Mutating an antibody Fv against a Mut7-C domain-containing protein

Our target was a ubiquitin Mut7-C domain-containing protein from Bacillota, possibly just one domain of it.

Target sequence: MLITIELKGQLIWCVDKKKTIPIETFEGNLKDLIILLRLPESEIGMILVNQKKEPLSYCVKDNDHIIIVPVVGGG

Starting Fv, with VH and VL each numbered sequentially: VH: QVQLQQSAAELARPGASVKMSCKASGYTFTKFEMHWVKQRPGQGLEWIGYIDPGNGDTEYNQNFKDKTTLTADKSSSTAYMQLNSLTSEDSAVYYCARSLPLQPLDYWGQGTLVTVSA VL: DIVLTQSPASLAVSLGQRATISCRASESDSDGSFTIFNWFQQTPGQPPKLLIYGVMFLKSGVPARFSGSGSGTDFSLNIHPMEEDDTAMYFCQQYRGNIYTFGGGTKLEIK

Backbone model:
């Protein structure tokens, strides 16, 4: 399975400032994916899979392009 | 069917150099880092370093920085490791293994045995 | 430098019982570096084989009797139930700060 992860904003700091991460070995849902990437769930505003917002229960599929967007600041 | 085929065993004298190869097939060579790992008989694994064949970038374990040189040839999908100034402590099996950045070493070659003897 | 200390160095387990292998990192990720923690199996005369990646995720094709856990500096590999095919060397491995480090290994065998 080959997928592409794109991190927005401050989330890149959680993964050594990598903006785009290709992944081949992964199997699981979006919750498993953010755990693998050590992304704190509280910092994630939404996740887009192929331009569509998906819940953490979404099962990742081959060739998915996943964009992880951080929470918007309070105010 | 990812495969990493390593070159034959080497017998060398102290002070010499050897250059071994790791030929990749079954995947796009330039999309994966190629790592090298040392294992002395009955010992654990030591990470040597990696090369990104797409752009030639390398990273080395500090302990191997003066010992080794990593190169890659895109046209033959082959990575190389040269060991310099051999001593008996360099006698080991050397593995190549691939990964995507930040990903595990998911496929390994069969190993190349280097024996250094006077 | 990061050191991974595996314990025990050798372990004998009866068929059907639980084997637990521990790995401790000498430093935490206090500098904010991204870390990845993996487990490898190696049978004699063979290269290492990936079992678990990212602490707890099984590589495709690895039996569900293998599991991983841990956080911070302390990580574990569990095998339950122990089977004959599980006799091998096991290595933990950490990626941190562009550096890859392996543990010293644990020999697992049937009691």
């Amino acid at each position: 399975m080959l997928i592409t992860i794109e991190l927005k904003g401050q989330l890149i700091w959680c993964v050594d400032k990598k903006k785009t991460i290709p992944i081949e070995t992964f199997e699981g849902n979006l919750k498993d994916l953010i755990i693998l990437l050590r992304l704190p769930e509280s910092e994630i505003g939404m996740i887009l899979v192929n331009q569509k917002k998906e819940p953490l229960s979404y099962c990742v599929k081959d060739n998915d392009h996943i964009i992880i967007v951080p929470v918007v600041g309070g105010g | 069917q990812v495969q990493l085929q390593q070159s034959a065993a080497e017998l060398a004298r102290p002070g010499a150099s050897v250059k071994m190869s790791c030929k990749a097939s079954g995947y796009t060579f330039t999309k994966f880092e190629m790592h090298w790992v040392k294992q002395r008989p009955g010992q654990g694994l030591e990470w040597i370093g990696y090369i990104d064949p797409g752009n030639g970038d390398t990273e080395y374990n500090q302990n191997f920085k003066d010992k080794t040189t990593l190169t890659a040839d895109k046209s033959s999908s082959t990575a190389y490791m040269q060991l310099n100034s051999l001593t008996s402590e360099d006698s080991a099996v050397y593995y190549c293994a691939r990964s995507l950045p930040l990903q595990p070493l998911d496929y390994w070659g069969q190993g190349t045995l280097v024996t250094v003897s006077a | 430098d990061i050191v991974l200390t595996q314990s025990p160095a050798s372990l004998a387990v009866s068929l059907g019982q639980r084997a637990t292998i521990s790995c401790r990192a000498s430093e935490s990720d206090s500098d904010g570096s991204f870390t990845i923690f993996n487990w490898f199996q190696q049978t004699p005369g063979q290269p290492p084989k990936l079992l678990i990646y990212g602490v707890m995720f099984l590589k495709s094709g690895v039996p569900a009797r293998f599991s991983g856990s841990g956080s911070g500096t302390d990580f574990s590999l569990n095998i339950h139930p122990m089977e004959e095919d599980d006799t091998a060397m096991y290595f933990c491995q950490q990626y941190r700060g562009n550096i890859y480090t392996f543990g010293g290994g644990t020999k697992l065998e049937i009691k």

Every structure and every effect on binding here was computed, and none was measured.

Round 1. We began with VL Y53F + M56W, in the framework and CDR-L2 respectively. The starting Fv could not be placed reliably on the target, so neither residue had known contacts. Binding under this pair was predicted to be impaired. The variant could not be placed either, which left no structural explanation, and the start remained the running best.

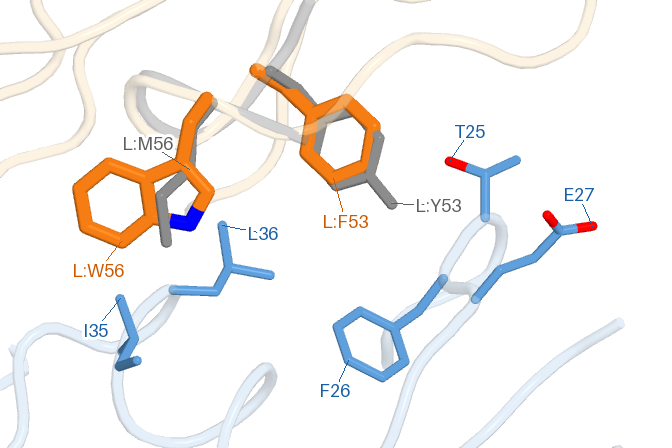
VL Y53F + M56W near target T25, F26, E27, I35 and L36, with old side chains in gray, new ones in orange and target residues in blue. Dashes in these pictures mark polar contacts in a single prediction; the discussion ignores those that don't recur across predictions.

Round 2. Next came VH L100F in CDR-H3, again at a residue with no dependable contacts. On this prediction, the mutation would make binding weaker. The larger, aromatic side chain brought no clearer pose, so we could not say why, and L100 stayed.

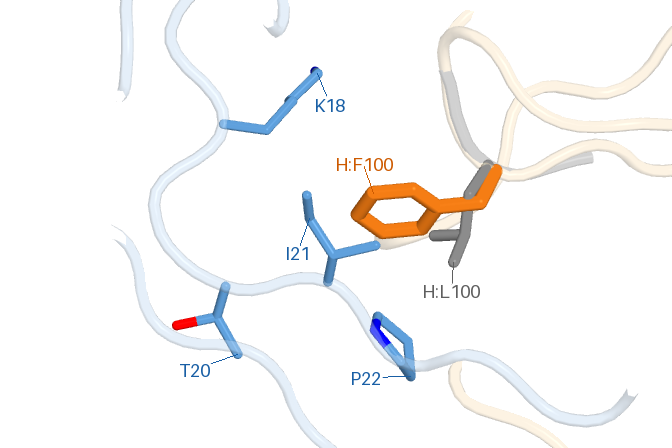
VH L100F near target K18, T20, I21 and P22, with the old binder laid onto the new pose.

Round 3. VL S60K replaced a small CDR-L2 serine whose partners were likewise unknown. The predicted effect on affinity was beneficial. Now the complex took a credible shape, with VL K60 resting against target E27. A long, positive side chain plausibly suited that acidic neighbor, although no salt bridge was seen. This variant became the running best.

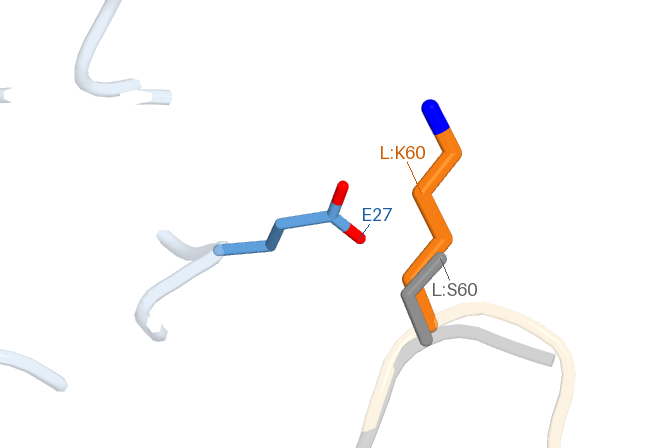
VL S60K beside target E27.

Round 4. We then tried VL F34W + F57Y. F34, in CDR-L1, lay against target V15, L37 and R38, and its backbone hydrogen-bonded to target D16. F57, in CDR-L2, covered target D32, I35 and L36 on a helix. Probably, the pair left the Fv binding far less tightly, by the model's estimate. The pose became uncertain and we kept both phenylalanines. Extra bulk or polarity may have disturbed these largely greasy contacts, but we could not tell which mutation was responsible.

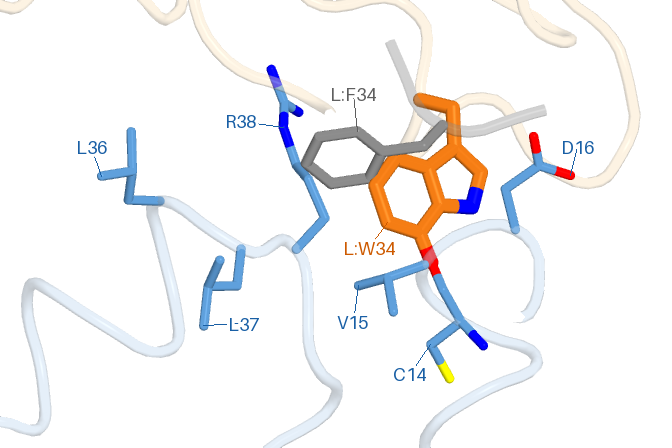
VL F34W among target C14, V15, D16, L36, L37 and R38.

Round 5. VL K60N exchanged the lysine touching target E27 for a shorter, neutral amide. For predicted binding, this was harmful. No trustworthy pose remained, as with the original serine. Perhaps the lysine's reach or charge helped settle this particular design, and it stayed in the running best.

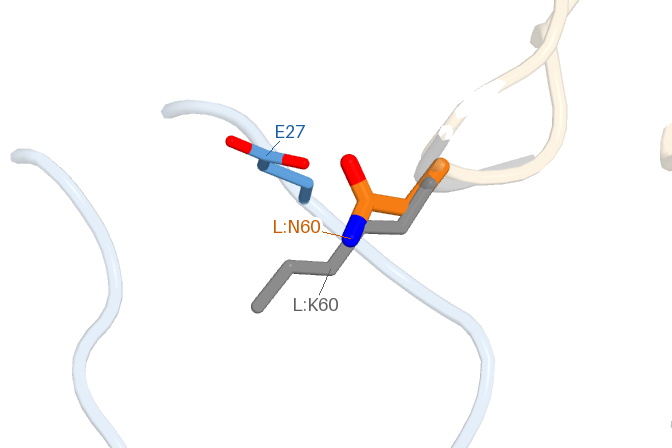
VL K60N beside target E27.

Round 6. VL F34L, on its own, removed the ring that sat on target V15, L37 and R38. Binding under this mutation was predicted to be severely impaired, and the model lost its grip on the arrangement. Leucine is still hydrophobic, so greasiness alone apparently did not suffice. The broad, flat face of phenylalanine may have mattered, and we retained it.

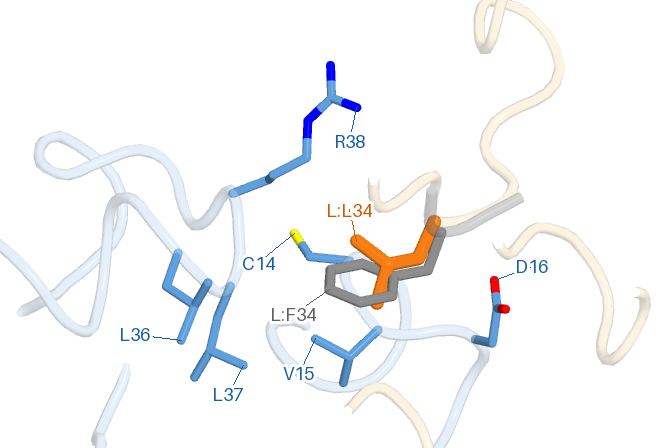
VL F34L among target C14, V15, D16, L36, L37 and R38.

Round 7. Here we combined VH L102Q + VL M56V. VH L102, in CDR-H3, leaned on target K18 and I21, while VL M56 met target I35. On this prediction, the pair would make binding much weaker. There was no reliable complex to inspect. A polar amide against isoleucine could have been costly, as could shortening the methionine. Neither was tested alone, and neither was kept.

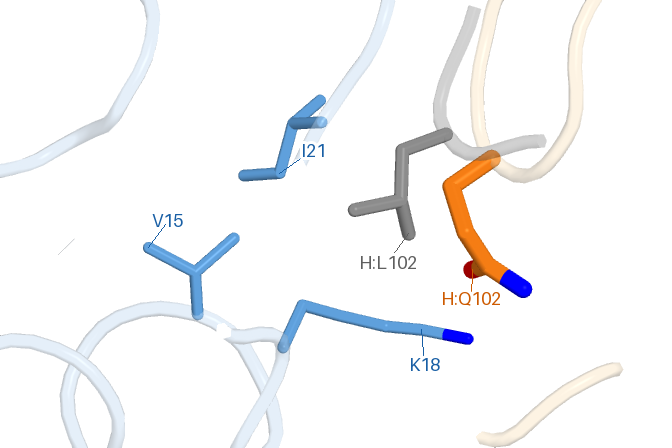
VH L102Q near target V15, K18 and I21, with the variant laid onto the earlier design's pose.

Round 8. The mutations were VL F34L + Y53M. F34 occupied the patch around target V15, L37 and R38. Y53, although a framework residue, contacted target T25, F26 and L36 and hydrogen-bonded to the backbone of T25 and E27. The computed effect on affinity was strongly detrimental, and the pose was in doubt. Methionine cannot stand in for a tyrosine hydroxyl, but F34L alone had already caused a large drop, so we learned little about Y53M. The running best stood.

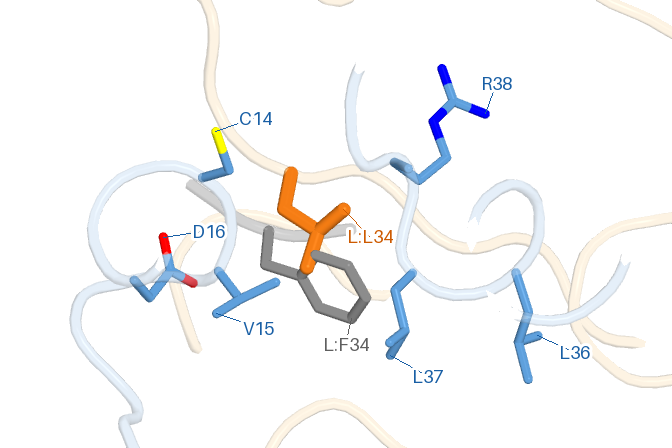
VL F34L, one of this round's mutations, among target C14, V15, D16, L36, L37 and R38.

Round 9. VL S33G took the side chain off a CDR-L1 residue that only grazed target D16. According to the model, this probably left the Fv binding far less tightly, with no settled pose. So faint a contact hardly explained the loss. Glycine may have loosened the loop that presents VL F34, and we kept the serine.

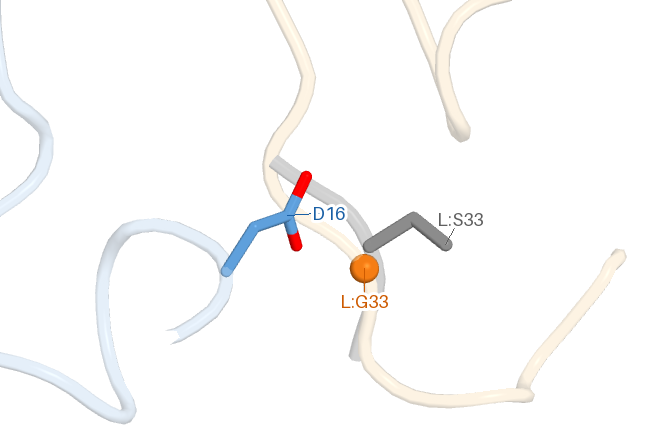
VL S33G beside target D16.

Round 10. VH L100W enlarged a leucine that lay along target P22, I23 and E24, where a strand runs into a loop. For binding, the mutation was predicted to be very harmful. The Fv could no longer be positioned with confidence. Together with L100F, this suggested that the site disfavored large rings, and the leucine remained.

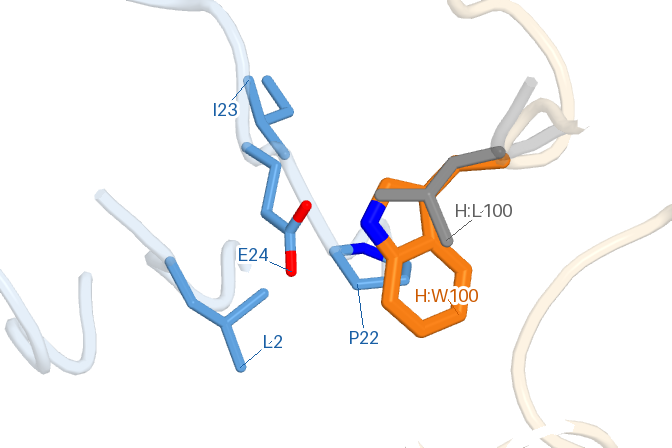
VH L100W near target L2, P22, I23 and E24.

Round 11. VL F34E put an acid in place of the ring against target V15, L37 and R38. Modelled binding under this mutation was greatly impaired, and no convincing pose emerged. One might have imagined pairing with target R38, but glutamate would also face hydrophobic side chains and the acidic D16. Like leucine, it lacks the flat aromatic surface this patch seemed to prefer, so F34 stayed.

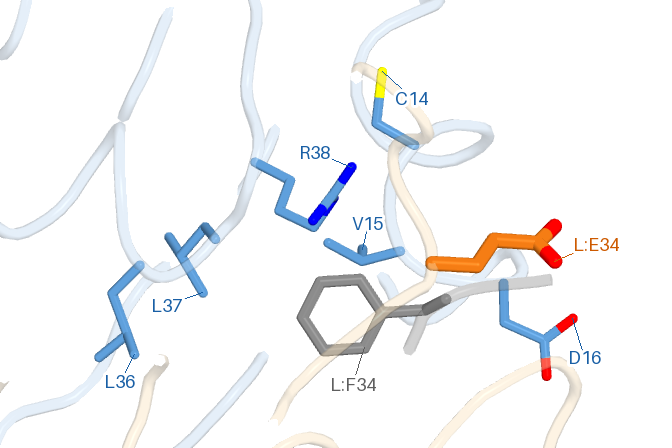
VL F34E among target C14, V15, D16, L36, L37 and R38.

Round 12. VH L102F changed the leucine resting on target K18 and I21. On this prediction, the mutation would make binding essentially no different. The phenylalanine touched the same residues, which suggested room for differently shaped hydrophobic groups against the isoleucine and the lysine's aliphatic stem. With no clear gain, the running best kept its leucine.

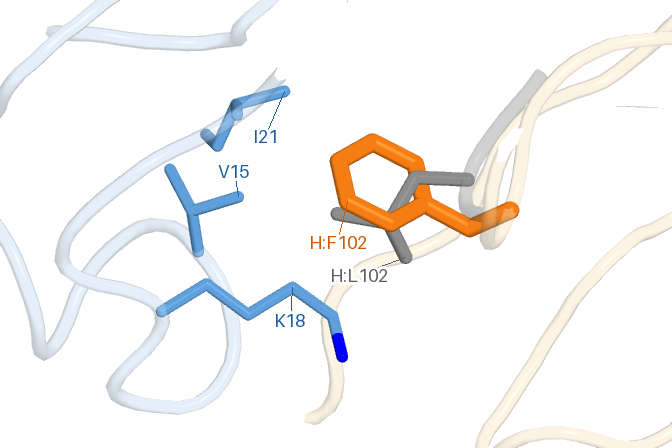
VH L102F near target V15, K18 and I21.

Round 13. We tried VH L102I + VL G54A, altering the contact with target K18 and I21 along with a CDR-L2 glycine that just brushed target L36. The expected effect on affinity was strongly detrimental. The placement became unreliable and we dropped the pair. An added methyl might have crowded target L36 or strained the loop, but this round could not separate the mutations.

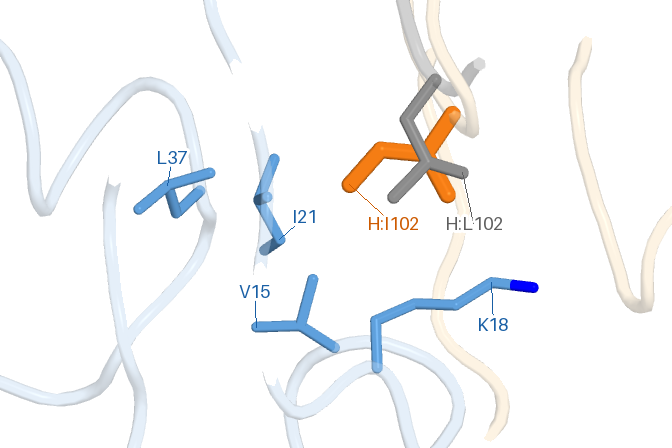
VH L102I near target V15, K18, I21 and L37.

Round 14. The pair was VH L102I + VL K60S, at the positions touching target K18 and I21 and target E27, respectively. Probably, this left the Fv binding more tightly, as modelled. VH I102 kept the leucine's partners, VL S60 barely reached target E27, and VH Q103 gained hydrogen bonds to the backbone of target E24 and T25. We carried both mutations forward. Because serine was the original residue, this running best differed from the start only by L102I, which thus helped on that background without the lysine. Its branched side chain may have repositioned CDR-H3. It also made G54A the likelier culprit in round 13.

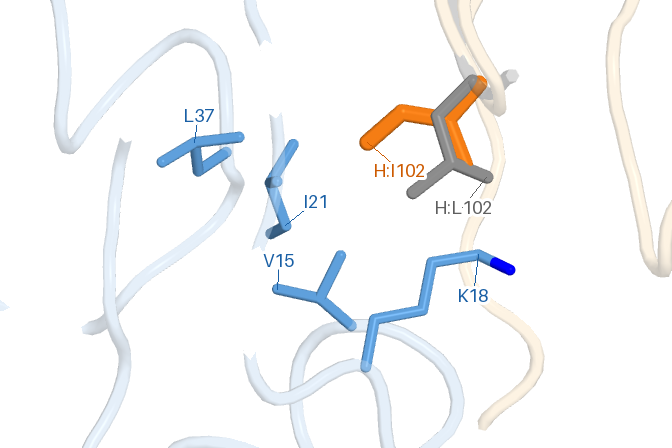
VH L102I, shown with target V15, K18, I21 and L37.

Round 15. We made VH D106T + VL I36M. VH D106, in CDR-H3, hydrogen-bonded to target T25 but sat close to the like charge of target E24. VL I36, in CDR-L1, made only glancing contact with target L36. For predicted binding, the pair was highly beneficial. VH T106 kept the bond to T25 without the negative charge, and VL M36 now packed against L36. Meanwhile, VL F34 lost its packing on target D16, and VL T35 lost a backbone hydrogen bond to target R38. Relieved repulsion and better hydrophobic reach could each have contributed, though neither was isolated. Both mutations joined the running best.

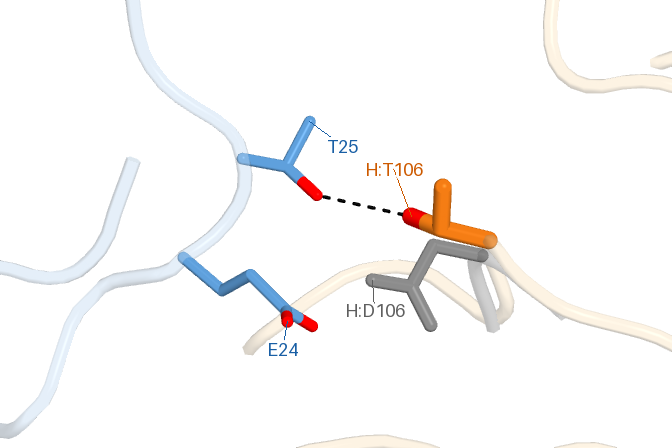
VH D106T beside target E24 and T25.

That was the best design overall, carrying VH L102I + VH D106T + VL I36M. It had a confidently modelled interface and was predicted to bind far better than the start.

Final Fv: VH: QVQLQQSAAELARPGASVKMSCKASGYTFTKFEMHWVKQRPGQGLEWIGYIDPGNGDTEYNQNFKDKTTLTADKSSSTAYMQLNSLTSEDSAVYYCARSLPIQPLTYWGQGTLVTVSA VL: DIVLTQSPASLAVSLGQRATISCRASESDSDGSFTMFNWFQQTPGQPPKLLIYGVMFLKSGVPARFSGSGSGTDFSLNIHPMEEDDTAMYFCQQYRGNIYTFGGGTKLEIK

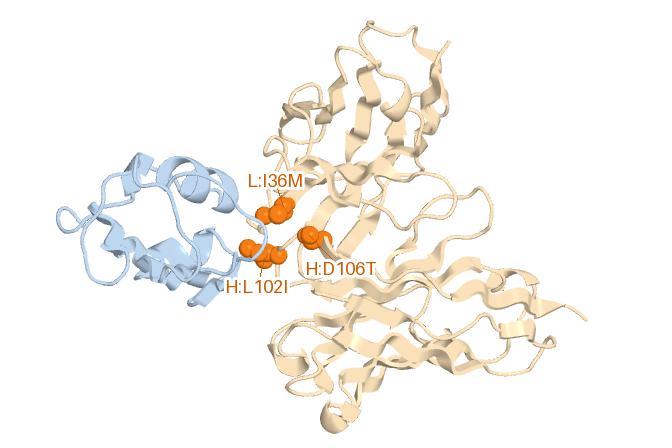
The whole final complex, with the target in pale blue, the Fv in pale orange and side chains that differ from the start as orange spheres.

So what did this target want? Along its strand and neighboring loops, the predictions favored hydrophobic CDR-H3 residues: leucine at VH 100 against target P22 to E24, and isoleucine at VH 102 against target K18 and I21, where phenylalanine had also been tolerated. Around target E24 and T25, they favored hydrogen bonding without an extra acid, as supplied by VH Q103 and T106. VH R98 formed a salt bridge with target E24, flanked by VH F32 and Y107, although we never varied those residues.

On the helical side, the predictions favored aromatic and hydrophobic cover: VL F34 on target V15, L37 and R38, VL F57 on target D32, I35 and L36, and VL M36 on target L36. VL Y53 also met that leucine while hydrogen-bonding to the backbone of target E27, and VL D29 and T35 gave target R38 polar partners. Lysine at VL 60 helped one design but proved dispensable.

The predictions argued against large rings at VH 100, replacing VL F34, glycine at VL 33 and asparagine at VL 60. More tentatively, since the evidence came from paired mutations, they discouraged a polar residue at VH 102, a side chain at VL 54 and a negative charge beside target E24.